The target is a phosphopantetheine-binding protein from Flavobacteriaceae, and the binder is a nanobody.

Target sequence: SSADVIQLEYIAPTDEIEEKLVAIWEDILGLEKIGVTDNFFELGGNSLKATVLINRINRAFDTRFSIQDLYKTQDIIGVSKKLKFIVFQNQLAVETADDLDEILI

Starting nanobody sequence: QVQLQESGGGLVQAGDSLRLSCAASGRISSILLMGWFRQAPGKEREFVAASLWENFYADSVKGRFTISRNNAKNTVYLQMNSLKPEDTAVYYCVAIPVADSDDPDVIRFATYWGQGTQVTVSS

Computed backbone of the complex, before any changes:
Amino acid sequence: SSADVIQLEYIAPTDEIEEKLVAIWEDILGLEKIGVTDNFFELGGNSLKATVLINRINRAFDTRFSIQDLYKTQDIIGVSKKLKFIVFQNQLAVETADDLDEILI
Amino acid sequence: QVQLQESGGGLVQAGDSLRLSCAASGRISSILLMGWFRQAPGKEREFVAASLWENFYADSVKGRFTISRNNAKNTVYLQMNSLKPEDTAVYYCVAIPVADSDDPDVIRFATYWGQGTQVTVSS
């Protein structure tokens, strides 16, 4: 297929949550033009920067996103999906299941 | 500042289909979620379906109801097939747009509900 031409390229944010996460990622990593599928740890992230990232996310979205959540997702798309579902649950008081990663999808 | 207008409710027989529509208007920034809840007489309002990055459904409607969304028109639809008397309820549209924030480091969300449309399924 055409994977070599497309999969190594930049994938832009498509909504305001992804845009906010890109801004946070870029600030913490000191990089520009971060794509939503770029792996945080491959971009130079580490456990110290991950802690800062989590604090920024939780402040920005008023959530309890954890470092374990970051290790399970590792890129902006994954974080965005989890955050979107958390917002859905919080705003609409939808029952939270014991396995948030499974029911959130 | 956002208004939601539902349409498509009515009285039908068990086994029939109905299609609900809900259009958002007013001052609309990006809408994170559009969806449907319902409330039967004497019961709590309950989740039916939501359109986020993919579609989510309550167990009671899976396989019978289909949510779809036209982002360009800020409109959400609920196709309800194989209707049962238990589906009788007022159906409410919900939308969660991003709200304005004075703090550039914070994202805020607002929740808007429609007035509801009655769906009655007779046996």

Everything said here about binding and structure comes from computation; nothing was measured at the bench.

### Step 1: Val106 and Ile107

We began in CDR3 of the nanobody, with two neighboring substitutions: Val106 to Ile and Ile107 to Glu. Residues are counted straight along each chain. The pair made a far poorer predicted binder, so the starting sequence remained the working design. Ile107 had rested against the target's Lys20 and Phe61, with a backbone-to-backbone hydrogen bond to Ala60; Val106 had only grazed this area. The variant's pose was too uncertain to read new contacts. A likely reason is that a charged Glu107 suited the greasy surface of Phe61 poorly, even with Lys20 nearby.

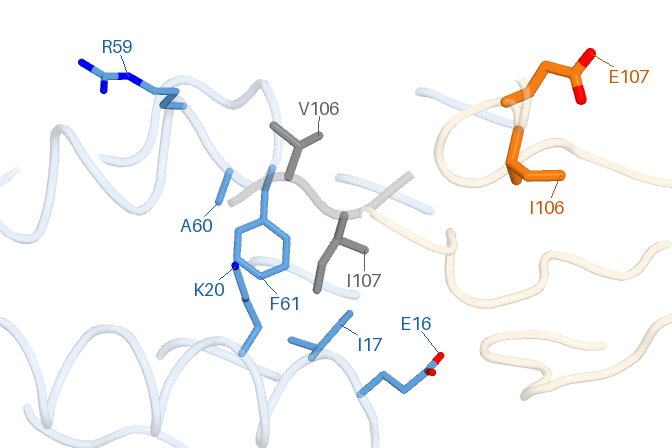
Ile107 to Glu and Val106 to Ile near target residues Lys20, Ala60 and Phe61, with old side chains gray, new ones orange and the target's residues blue. Throughout, dashed lines are the polar contacts of just the one model drawn; the description keeps to bonds found in a majority of the models.

### Step 2: Trp53 and Ile107

Next came Trp53 to Glu in CDR2, together with Ile107 to Arg in CDR3. Predicted affinity was far lower, and neither substitution was kept. Trp53 had lain across the target's Lys81, Lys84 and Leu104. On charge alone, Glu53 might have suited those two lysines, but the model gave no reliable placement to show whether it did. Arg107 may have been the wrong partner for Phe61 and the positive Lys20. Since both positions changed at once, the loss can't be assigned to either.

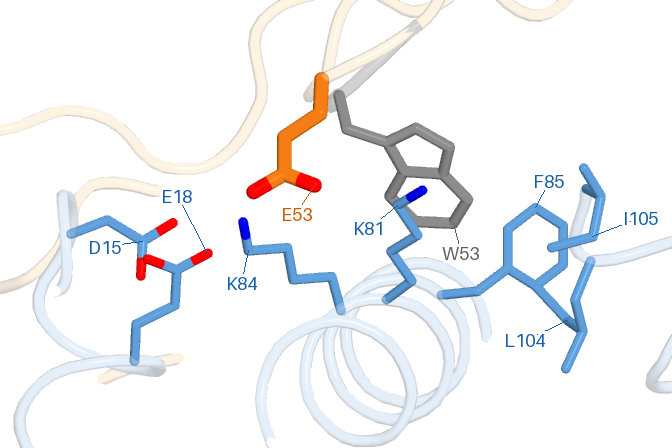
Trp53 to Glu, laid onto the earlier pose, near target residues Lys81, Lys84 and Leu104.

### Step 3: Leu52 and Glu54

Staying in CDR2, we tried Leu52 to Phe with Glu54 to Arg. The calculation saw no real difference, and the working design stood. Phe52 kept Leu52's contacts with the target's Lys84 and Phe88, as one hydrophobic side chain replacing another plausibly would. Glu54 had touched nothing steadily, and Arg54 only brushed the target's Ile103. In CDR3, Ile107 gave up Lys20 for Glu16, while Arg108 gained a hydrogen bond to the backbone of Ala60.

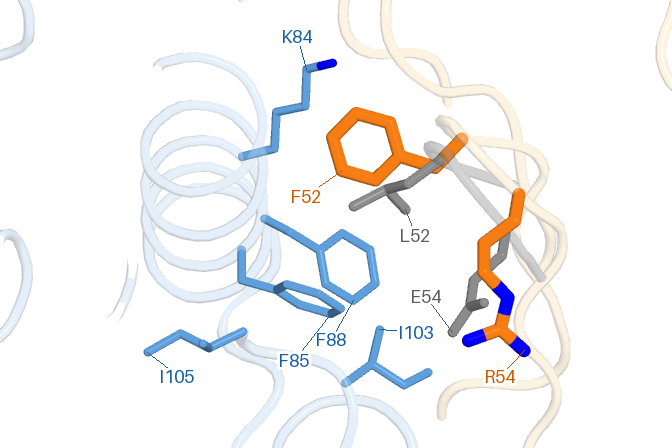
Leu52 to Phe and Glu54 to Arg near target residues Lys84, Phe88 and Ile103.

### Step 4: Leu52 and Phe109

Leu52 to Phe returned, now paired with Phe109 to Tyr in CDR3. This was a poorer predicted binder and was set aside. Phe52 again held Lys84 and Phe88. Tyr109 kept the target's Ile17 and Val87 and added Gln91, so no listed contact was lost at either site. Perhaps the added hydroxyl sat uneasily in a mostly hydrophobic spot. The nanobody's Asp59 also came close to the target's Glu102, two negative charges together.

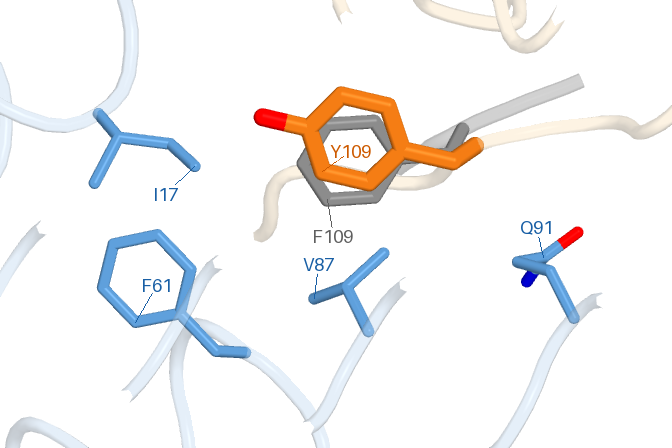
Phe109 to Tyr near target residues Ile17, Phe61, Val87 and Gln91.

### Step 5: Val98 and Asp102

Two more CDR3 positions followed: Val98 to Ile and Asp102 to Pro. The calculation favored this pair, and both substitutions entered the working design. Ile98 stayed against the target's Glu16, just as Val98 had, perhaps offering a little more hydrophobic surface. Position 102 had no steady target contact before or after. The contacts therefore don't reveal how the gain was divided.

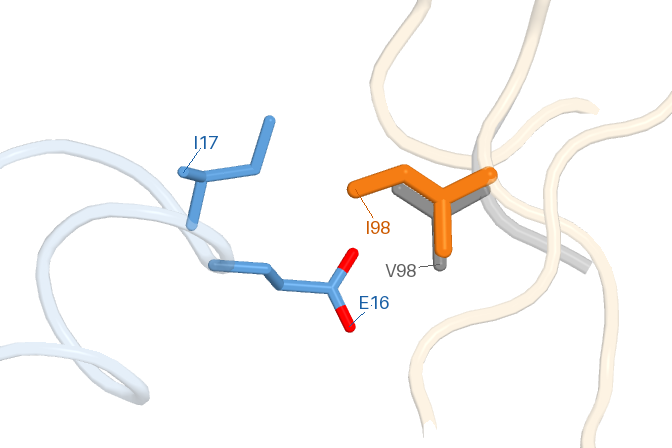
Val98 to Ile near target residues Glu16 and Ile17.

### Step 6: Trp53 and Ala99

Back at CDR2, Trp53 became Phe, while in CDR3 Ala99 became Leu. The result was a better predicted binder, and both were carried forward. Phe53 still covered the target's Lys81 and Lys84, but met Phe85 where Trp53 had met Ile103. A smaller aromatic ring may simply have fitted better here. Residue 99 touched nothing steadily in either form. Asp105 of the nanobody also exchanged a backbone hydrogen bond to Lys20 for a salt bridge with the target's Arg59.

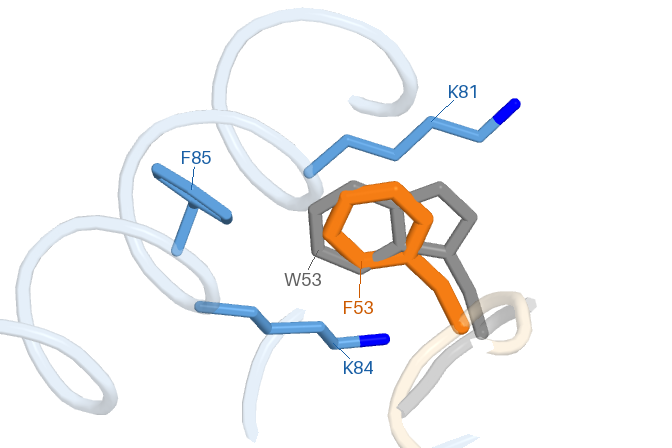
Trp53 to Phe near target residues Lys81, Lys84 and Phe85.

### Step 7: Leu32, Arg108 and Ala110

Here three substitutions went in together: Leu32 to Ala in CDR1, with Arg108 to Lys and Ala110 to Met in CDR3. Predicted affinity dropped sharply, so the working design was unchanged. Leu32 had covered the target's Lys84 and Val87; Ala is much smaller and probably left that patch underfilled. Arg108 had no steady contact, and Ala110 only skimmed Gln91. The variant's pose was unreliable, so the blame remains shared.

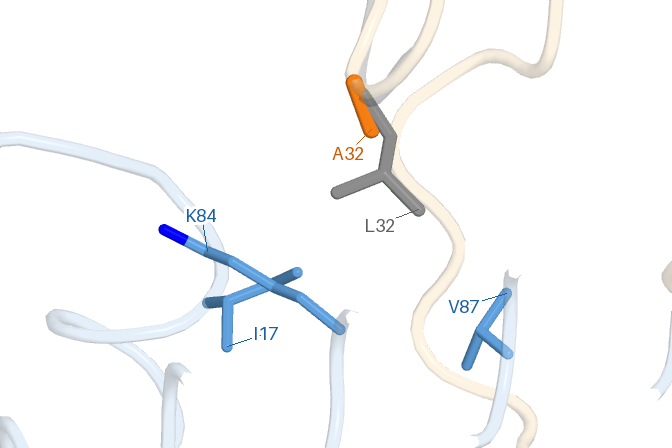
Leu32 to Ala, laid onto the earlier pose, near target residues Ile17, Lys84 and Val87.

### Step 8: Phe53, Ile96 and Asp105

This step combined Phe53 to Trp in CDR2 with Ile96 to Thr and Asp105 to Leu in CDR3. It was strongly disfavored by the calculation and was dropped. Trp53 kept Lys81 and Lys84 but traded the target's Phe85 for Leu104. Thr96 only grazed Val87 and Gln91, where Ile96 had rested on Gln91 and Leu92. Leu105 could not replace Asp105's salt bridge with Arg59. Losing hydrophobic cover and a charge pair together plausibly hurt, though their shares are unknown.

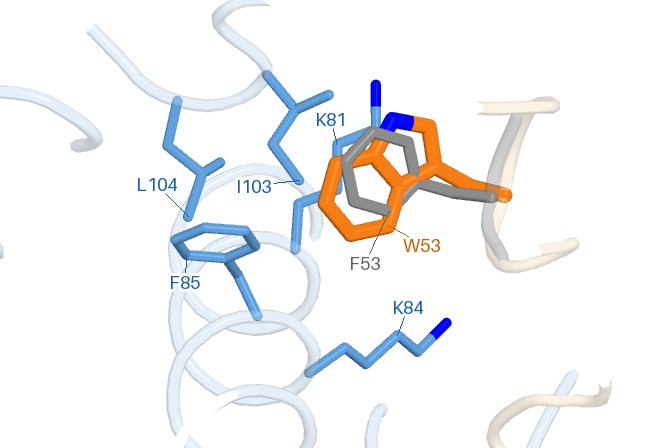
Phe53 to Trp near target residues Lys81, Lys84, Phe85 and Leu104.

### Step 9: Ser29, Phe53 and Pro104

Phe53 to Trp was tried again, with Ser29 to His in CDR1 and Pro104 to Glu in CDR3. These weakened the predicted binding, and none was retained. His29 gained a hydrogen bond to the target's Glu16, and residue 104 kept its backbone hydrogen bond to Lys20. Trp53 held the two lysines but lost Phe85. That lost aromatic contact may have mattered, but the combination doesn't isolate it.

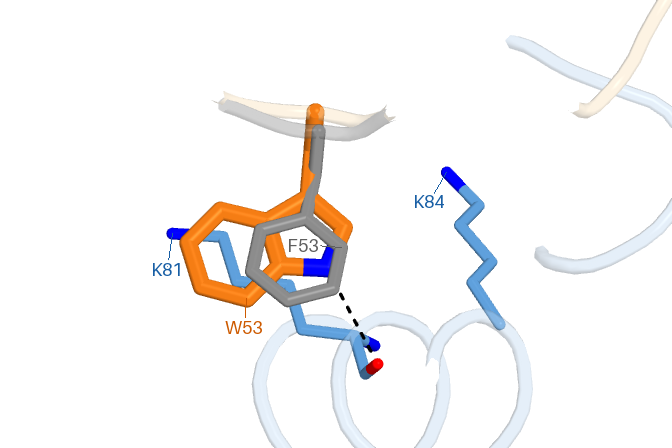
Phe53 to Trp near target residues Lys81 and Lys84.

### Step 10: Leu32 and Leu33

In CDR1, Leu32 became Val and Leu33 became Tyr. The variant was a poorer predicted binder, and the working design stayed put. Val32 held Lys84 but not Val87, perhaps because it is smaller. Tyr33 kept the target's Phe88 and added Leu92. Around them, the nanobody's Phe47 left Phe88 for Leu100, Phe53 lost Lys84, and Phe56 lost Phe85. One new contact came with several losses.

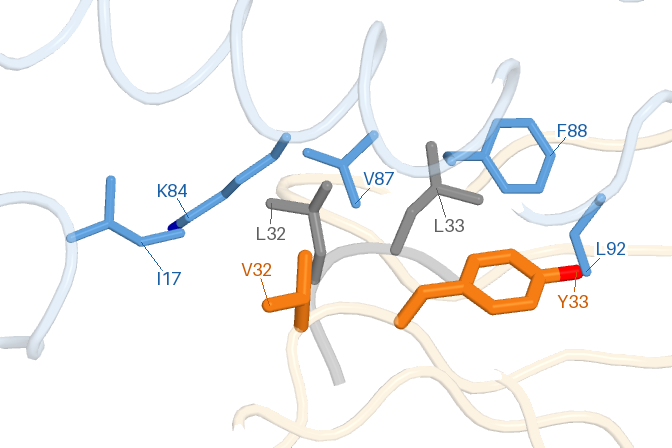
Leu32 to Val and Leu33 to Tyr near target residues Lys84, Val87, Phe88 and Leu92.

### Step 11: Glu54, Pro97 and Ala110

Three substitutions came next: Glu54 to Lys in CDR2, and Pro97 to Val and Ala110 to Val in CDR3. Together they were predicted to strengthen binding, and all three joined the working design. Glu54 had made no steady contact, whereas Lys54 formed a salt bridge with the target's Glu102. That opposite-charge pairing is the clearest candidate for the gain. Val97 and Val110 showed no steady contacts, so their contribution remains open.

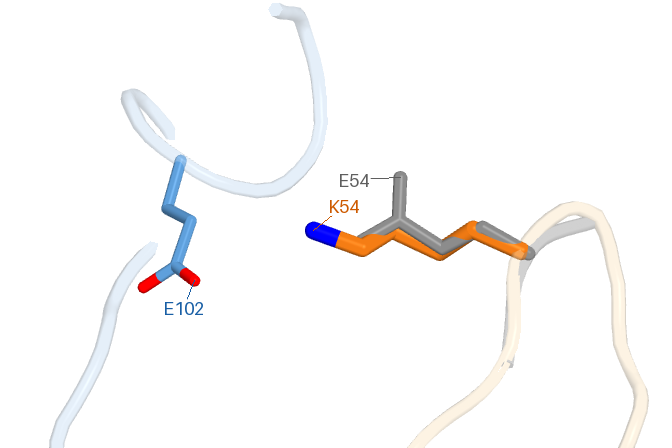
Glu54 to Lys near target residue Glu102.

### Step 12: Leu52, Phe56 and Asp105

Now Leu52 became His and Phe56 became Leu, both in CDR2, while Asp105 in CDR3 became Ser. This was a far poorer predicted binder, and it went no further. His52 gained a hydrogen bond to the backbone of Lys84 but lost Phe88. Leu56 kept Phe88 and lost Phe85. Ser105 merely grazed Lys20, with which Asp105 had formed a salt bridge in the working design. The new hydrogen bond probably couldn't offset the lost hydrophobic and charged contacts.

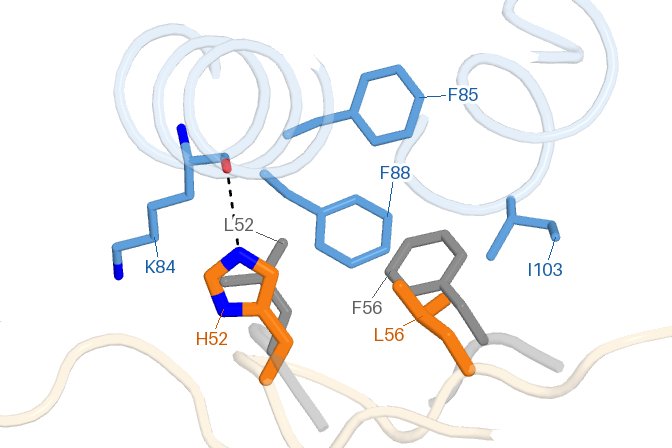
Leu52 to His and Phe56 to Leu near target residues Lys84, Phe85 and Phe88.

### Step 13: Ser29 and Phe53

Ser29 to Phe in CDR1 was joined by Phe53 to Tyr in CDR2. Predicted affinity barely moved, so the working design was kept. Phe29 rested on the target's Glu16, replacing Ser29's hydrogen bond. Tyr53 held Lys81, Lys84 and Ile103, lost Phe85, and gained a hydrogen bond to the backbone of Ile103. These exchanges may have roughly balanced, even with Asp105's salt bridge to Lys20 gone.

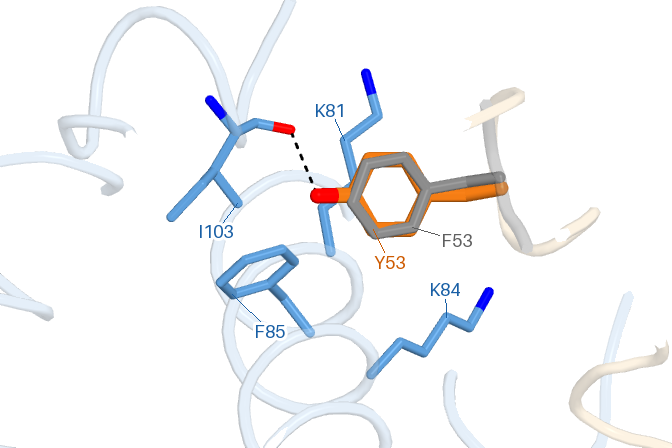
Phe53 to Tyr near target residues Lys81, Lys84, Phe85 and Ile103.

### Step 14: Ser30 and Ile98

Two lysines were introduced near the target's Glu16: Ser30 to Lys in CDR1 and Ile98 to Lys in CDR3. The calculation rated the variant level with the working design, which was left as it was. Lys30 only skimmed Glu16, losing Ser30's hydrogen bond. Lys98 stayed against Glu16 but lost Ile17. Opposite charge may have partly made up for the lost hydrophobic contact, though Arg108 also gained contacts with the target's Ala60 and Asp62.

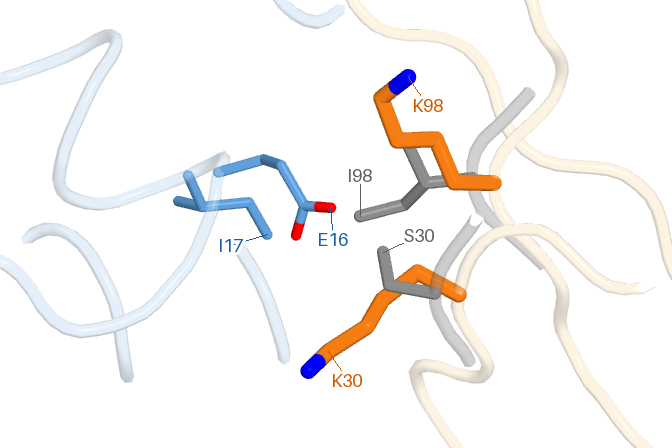
Ile98 to Lys and Ser30 to Lys near target residues Glu16 and Ile17.

### Step 15: Leu33, Ala50 and Asp105

Leu33 to Phe in CDR1, Ala50 to Met in CDR2 and Asp105 to Glu in CDR3 were tested together. Predicted affinity was lower, and all three were discarded. Glu105 kept the salt bridge with Lys20 and added the target's Arg56. Met50 still met Phe88. Phe33, however, moved from Phe88 and Leu92 to Lys84, and Leu32 lost Lys84 and Val87 while gaining Ile17. The bulkier side chains may have disturbed this packing.

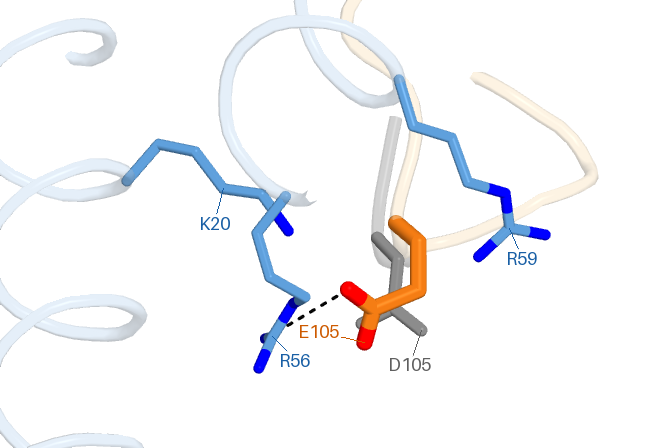
Asp105 to Glu near target residues Lys20, Arg56 and Arg59.

### Step 16: Ser30, Phe53 and Ile96

Finally, Ser30 became Arg in CDR1, Phe53 became Asn in CDR2, and Ile96 became Thr in CDR3. Binding was predicted to be far weaker, so none was adopted. Arg30 did form a salt bridge with the target's Glu16. But Asn53 only brushed Lys81, losing Lys84, Phe85 and Ile103, and Thr96 kept Gln91 without Leu92. The lost hydrophobic cover probably outweighed the new charge pair.

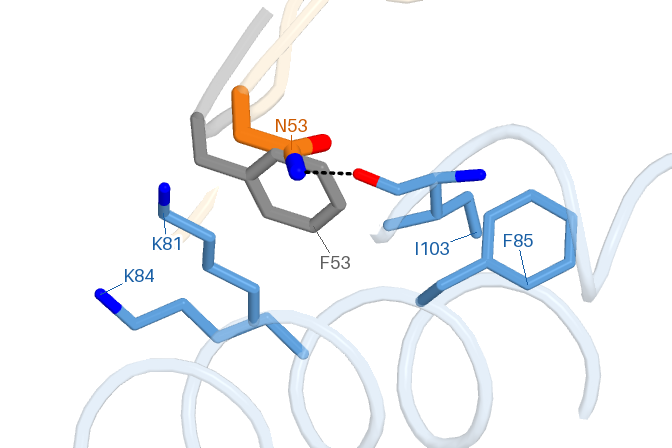
Phe53 to Asn near target residues Lys81, Lys84, Phe85 and Ile103.

### The final design

The working design from step 11 was therefore the overall best, a far better predicted binder than the starting nanobody. It carried Trp53 to Phe, Glu54 to Lys, Pro97 to Val, Val98 to Ile, Ala99 to Leu, Asp102 to Pro and Ala110 to Val.

Final nanobody sequence: QVQLQESGGGLVQAGDSLRLSCAASGRISSILLMGWFRQAPGKEREFVAASLFKNFYADSVKGRFTISRNNAKNTVYLQMNSLKPEDTAVYYCVAIVILDSPDPDVIRFVTYWGQGTQVTVSS

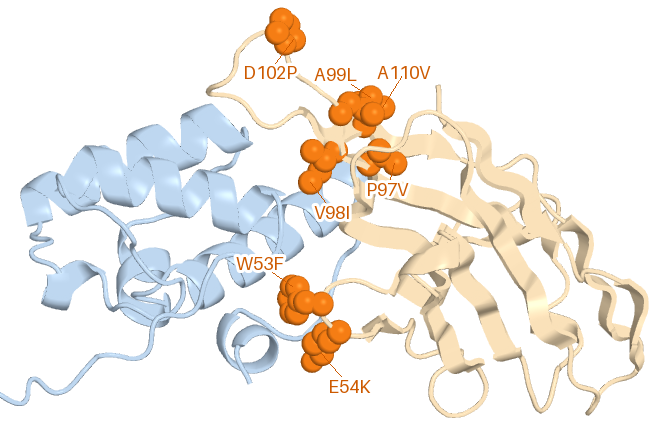
The whole final complex, target pale blue and nanobody pale orange, with the side chains that differ from the start shown as orange spheres.

### What this target wants from a binder

The predictions favor a hydrophobic core with a few well-placed charges around it. On the nanobody, Leu32, Leu33, Leu52 and Phe56 cover the target's Lys84, Phe85, Val87, Phe88 and Leu92, while Ile96, Ile107 and Phe109 extend that cover in CDR3. Shrinking, enlarging or adding polarity to these side chains mostly accompanied losses, although Leu52 to Phe was tolerated in one pairing.

Position 53 wants an aromatic ring over Lys81 and Lys84. Phe was favored, Tyr came out level in its pairing, and variants with Trp, Glu or Asn there did worse, always alongside other substitutions. At position 107, avoid a charge of either sign, with the same caution about partners.

Lys54 opposite the target's Glu102 is worth keeping, but Arg54 found no such partner, so positive charge alone is no guarantee. Near Glu16, Ile98 looks suitable and Lys98 may be tolerated; an added salt bridge there did not rescue losses elsewhere. Asp105 can pair with Lys20, yet one variant held level without that bridge, so it seems helpful rather than essential.